User: The target is the probable L-asparaginase (ansA) of Deinococcus radiodurans.

Target sequence: MPASLPRLALIHTGGTIASRPSPDGRGLTPQTPPALPGLEGVQVSEHQPFNLPSPHVTPAHMQQLAHLIEQLAGGHDAVVVTHGTDTLEETAFFLHLCLPAGLPVVLTGSMRHAEEVSWDGPGNLLDAAQVALCPQTAGRGPLVVFGGDIFDARTVTKVHTSAVDAFGGYPGPIGRIDRTAAGPQVHYFARPEPRPTFRPVTLERRVEILYAYAGWQGEGYAGALERADGLVIAALGTGNLPPELLPLIAATDKPVVLATRTHAGPILPVYGYAGGGATLVEAGAIPASFLNAHKARLLLLVLLNLGASREDIRRVFTQGVF

Starting minibinder: SKVTITLRVDSPEEARKIAWEIIFLAYKYGAEVEFYLRNGKVTFWIRVNDPEEAERIAEEIKKLAEELGLKVEVEVREKE

Model: All structures and binding outcomes here are predictions, untested by experiment.

User: The first trial mutates the binder with Y27W in helix 1 and R47Y in strand 3. What happens?

Model: The starting design has no reliable placement on the target, so neither old residue has contacts to describe. Predicted binding is about the same. The placement stays uncertain, and both mutations are dropped.

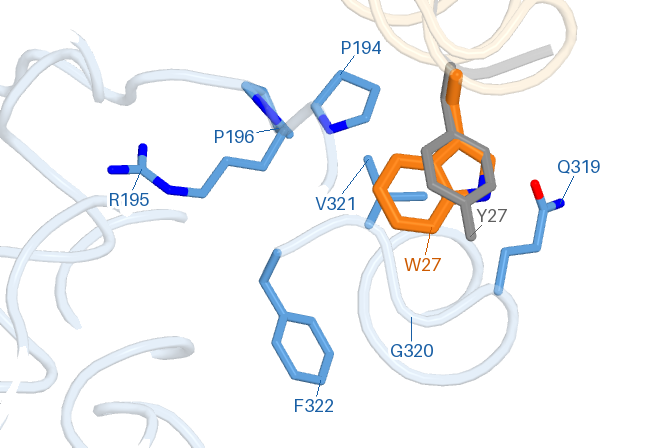
Y27W, with the old side chain gray and the new one orange, beside target residues P194 to P196 and Q319 to F322 in blue. Throughout, dashed lines are the polar contacts of just the one model drawn; the text counts only contacts that most of the models share.

User: What about V33I and L37I in strand 2?

Model: Neither old residue has dependable contacts, and predicted affinity is essentially unchanged. These conservative swaps leave the docking unresolved, so the parent stays.

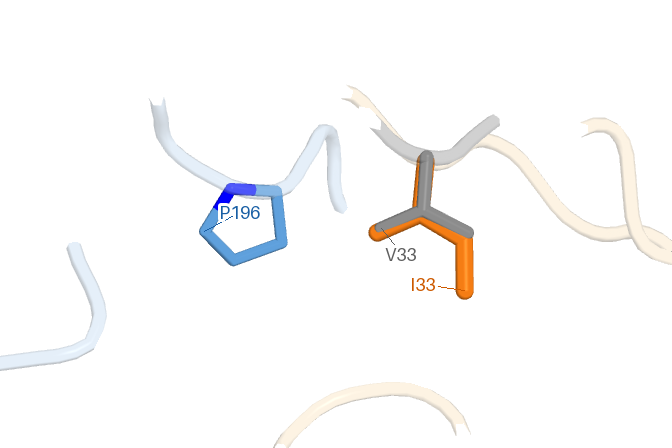
V33I beside target P196.

User: And I23Y in helix 1, with G30F in a loop?

Model: Again starting without defined contacts, the design is predicted to bind just as poorly. The two added rings settle no pose and are discarded.

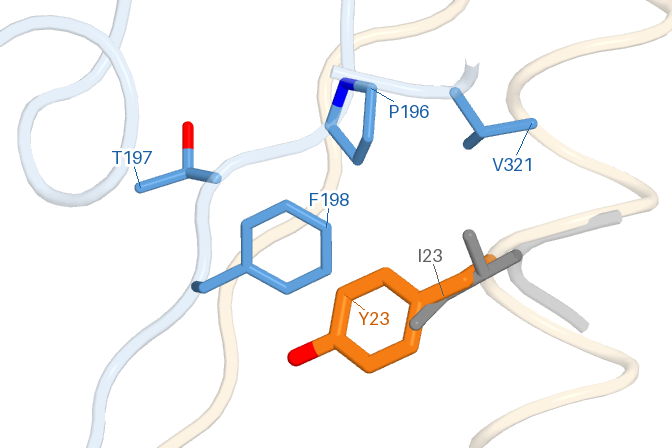
I23Y with target P196, T197, F198 and V321.

User: Next come R16Y and Y27W, both in helix 1.

Model: Neither R16 nor Y27 has an assignable partner. The modelled interaction gets stronger, and this becomes the parent. Y16 rests against target L306, and W27 against target P196, G320 and V321. Aromatic faces plausibly suit these nonpolar surfaces. Y27W brings no gain alongside R47Y, so its context may matter, and neither mutation earns sole credit.

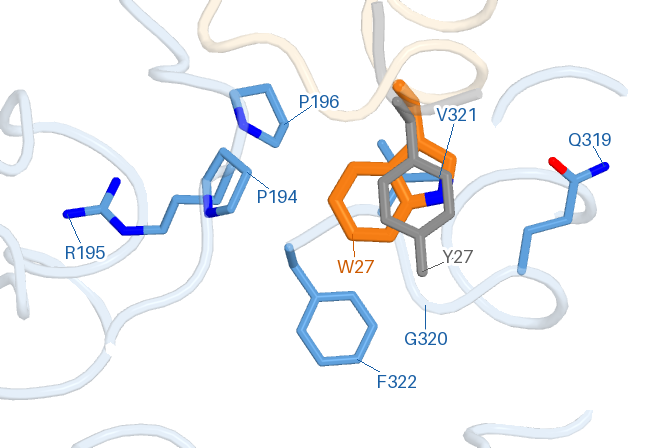
Y27W near target P196, G320 and V321.

User: What do Y16W, W20F and W27S in helix 1 do, together with V33W and E34D in strand 2?

Model: Y16 and W27 have the contacts just described. W20 nestles among target F198, L303, A308, D312 and V316 and hydrogen-bonds to the L306 backbone. V33 touches target P196 and shares a backbone hydrogen bond with T197, while E34 forms a salt bridge with target R199.

The variant is predicted to bind worse and is dropped. It no longer docks reliably. Phenylalanine lacks tryptophan's hydrogen-bond donor and serine its broad surface, but any of the five mutations could contribute.

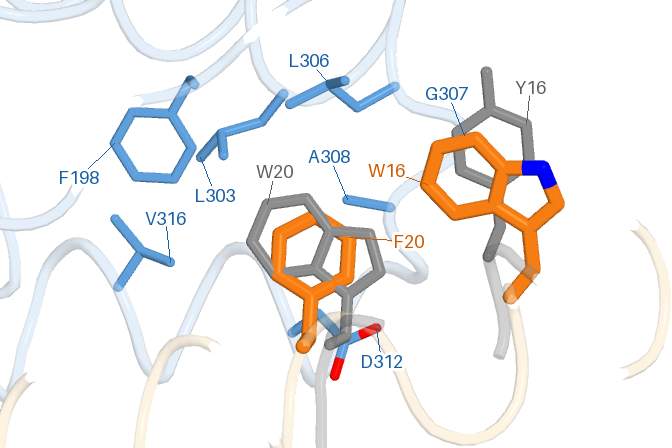
W20F and Y16W near target F198, L303, L306 and V316.

User: How about W20Y, I23F and W27F in the helix, with E34Y and F35E in strand 2?

Model: Besides the contacts of W20, W27 and E34, the parent has I23 grazing target P196 and V321, and F35 against target L306. Predicted affinity is lower, so the parent stays. The pose again becomes uncertain. Shrinking both tryptophans or putting a charge beside leucine may be responsible.

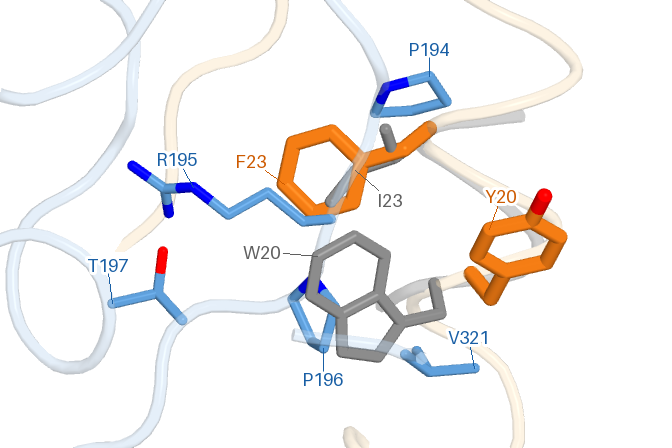
W20Y and I23F near target P194 to T197 and V321, with the old binder overlaid on the new pose.

User: The next trial combines L7F in strand 1, K17R and A19L in helix 1, L37I in strand 2 and T43V in strand 3.

Model: None of the old residues touches the target consistently. The design is predicted to bind far better, and all five mutations carry forward. Only L19 reaches the target, brushing L306. Elsewhere, binder E34 gains contact with target P100, and binder E21 loses its salt bridge to target R315. Such small changes hardly explain the gain, which may reflect better packing within the binder.

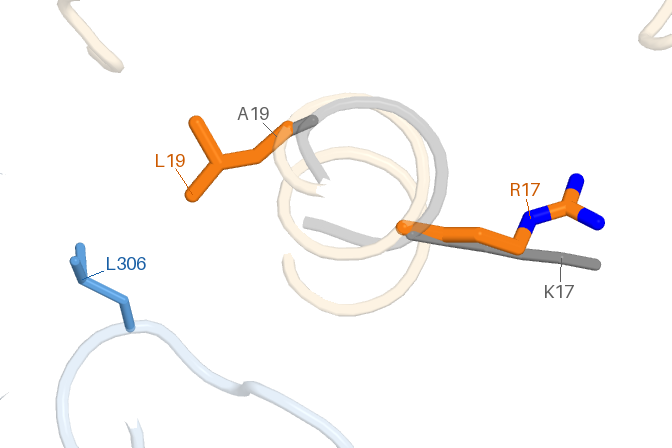
A19L and K17R with target L306.

User: What does W27Y do alone?

Model: W27 covers target P196, G320 and V321. The modelled interaction holds about level, and the parent keeps W27. Tyrosine retains target V321 and hydrogen-bonds to the Q319 backbone, perhaps offsetting the lost packing in this parent.

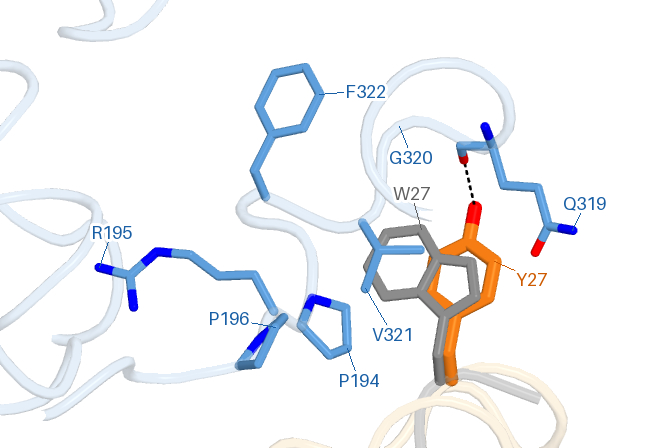
W27Y near target P196, Q319, G320 and V321.

User: And K71E, in a binder loop?

Model: K71 has no lasting contact with the target. Predicted affinity is probably lower, so lysine stays. E71 has no steady partner either. The bridge from binder E21 to target R315 returns, but binder Y16, W20 and E34 lose touch with target G307, V316 and P100, respectively. Any effect of the charge reversal seems indirect.

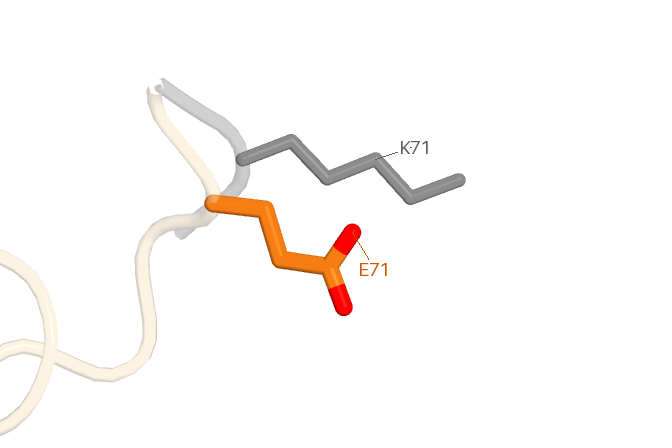
K71E, with no target residue close enough to draw.

User: What about reverting Y16R and R17K in the helix, plus E32Q in a loop?

Model: Y16 lies against target L306 and G307, R17 has no regular partner, and E32 skims target A101, P194 and R195. Predicted binding is much the same, and the parent stands. R16 only grazes the tyrosine's partners, Q32 settles against target P194, and binder E21 regains its salt bridge. Either gains balance losses or these positions are tolerant.

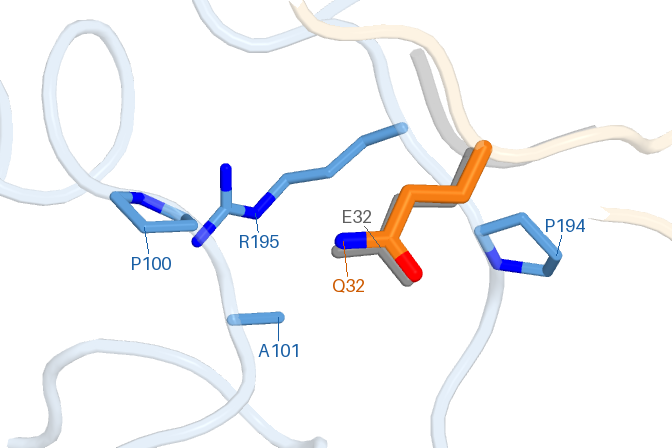
E32Q with target P100, A101, P194 and R195.

User: What happens with the single reversion V43T?

Model: V43, in strand 3, makes no consistent target contact. The modelled interaction gets weaker, so valine stays. T43 also lacks a partner, yet binder E34 loses its bridge to target R199 and binder Y16 leaves target G307. New links from binder Y16, E21 and I37 to target N305, R315 and V201, respectively, do not compensate. Valine has a methyl where threonine has a hydroxyl, and may better support the binder's core.

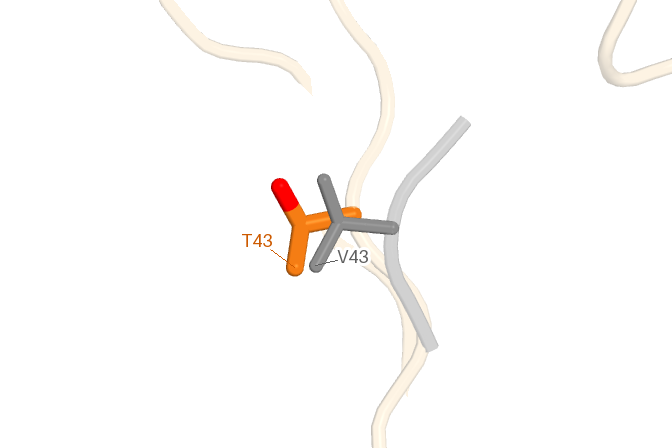
V43T, with no target residue within drawing range.

User: Next are A31V in a loop and E34Q in strand 2.

Model: A31 lightly touches target P194 and R195, while E34 meets target P100 and pairs with R199. Predicted affinity is higher, making this the parent. V31 only brushes target P194. Q34 keeps the P100 contact and hydrogen-bonds to R199, so a neutral polar partner appears sufficient for that arginine. Which mutation drives the gain is unresolved.

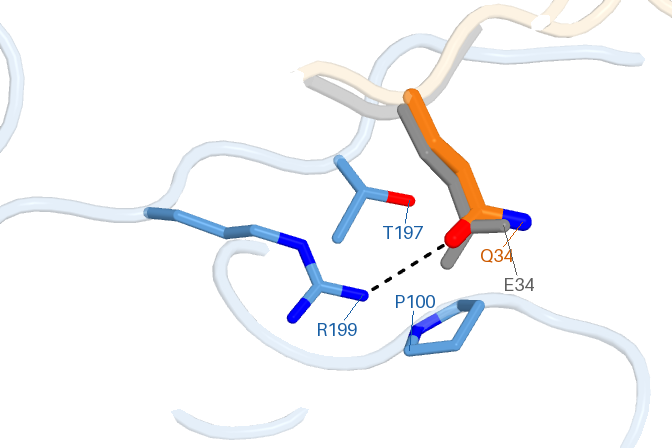
E34Q with target P100, T197 and R199.

User: And Q34L, replacing that glutamine?

Model: Q34 contacts target P100 and R199. The variant is predicted to bind worse and is dropped. Leucine sits against target P100 and T197, but its side chain cannot hydrogen-bond. That likely matters, even though binder Y36 picks up a bond to R199. Binder L19 also loses target L306.

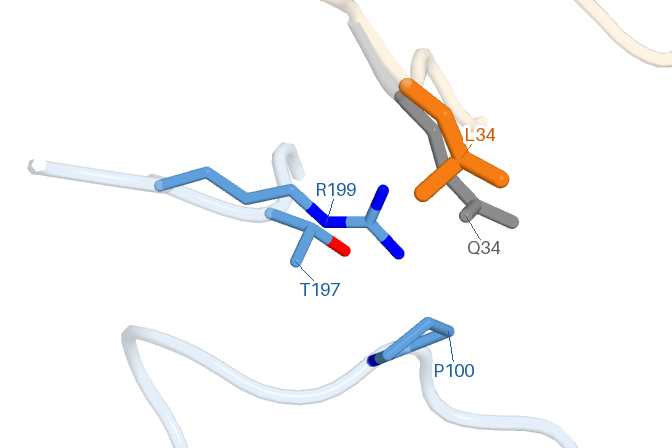
Q34L with target P100, T197 and R199.

User: How does W27Y fare in the current parent?

Model: W27 still lies over target P196, G320 and V321. The modelled interaction gets weaker, and tryptophan stays. Y27 hydrogen-bonds to the target backbone at Q319 and G320 and keeps V321, but loses P196. Binder Q34 gains target T197, while binder F35 loses target R199. Trading ring surface for hydrogen bonds apparently breaks even only in some backgrounds.

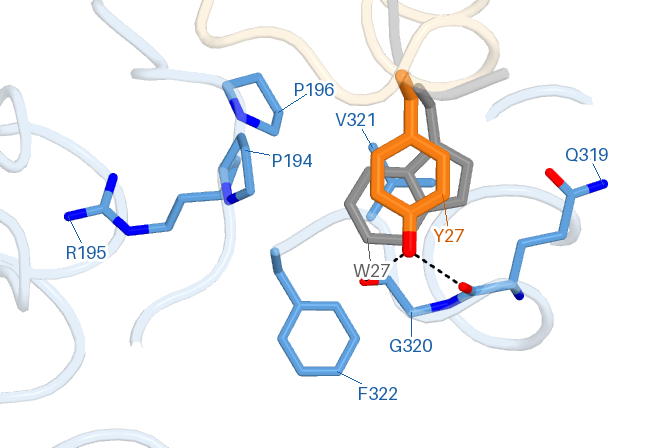
W27Y beside target P196, Q319, G320 and V321.

User: Which design is best overall?

Model: The best carries L7F, R16Y, K17R, A19L, Y27W, A31V, E34Q, L37I and T43V. It is predicted to bind far better than the start, with moderate confidence in the interface.

Final sequence: SKVTITFRVDSPEEAYRILWEIIFLAWKYGVEVQFYIRNGKVVFWIRVNDPEEAERIAEEIKKLAEELGLKVEVEVREKE

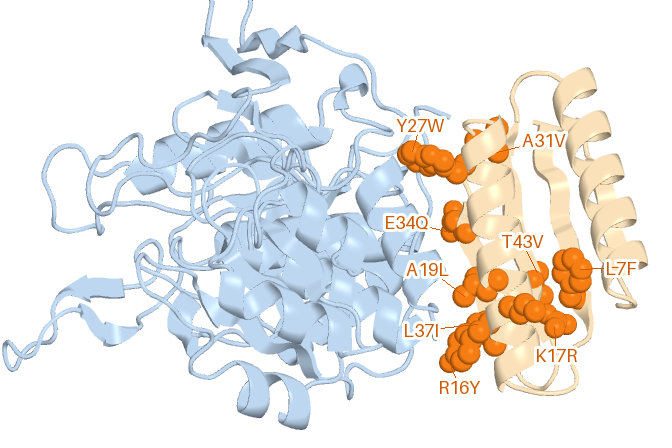
The final complex, with the target pale blue, the binder pale orange and side chains that differ from the start as orange spheres.

User: What does this target want from a binder?

Model: The predictions favor a helix with an aromatic, nonpolar face. W20 fills the site around target F198, L303 and V316 and bonds to the L306 backbone, while W27 covers target P196, G320 and V321. Binder I23 and F24 pack between them. L19 and the seemingly more replaceable Y16 meet target L306.

In strand 2, they favor V33 paired with the backbone of target T197, a polar residue such as Q34 for target R199, and F35 against target F198, R199 and L306. Away from the interface, valine is preferred to threonine at binder position 43. The predictions argue against leucine at 34, smaller side chains at 27, replacing several interface residues at once and, less certainly, glutamate at 71.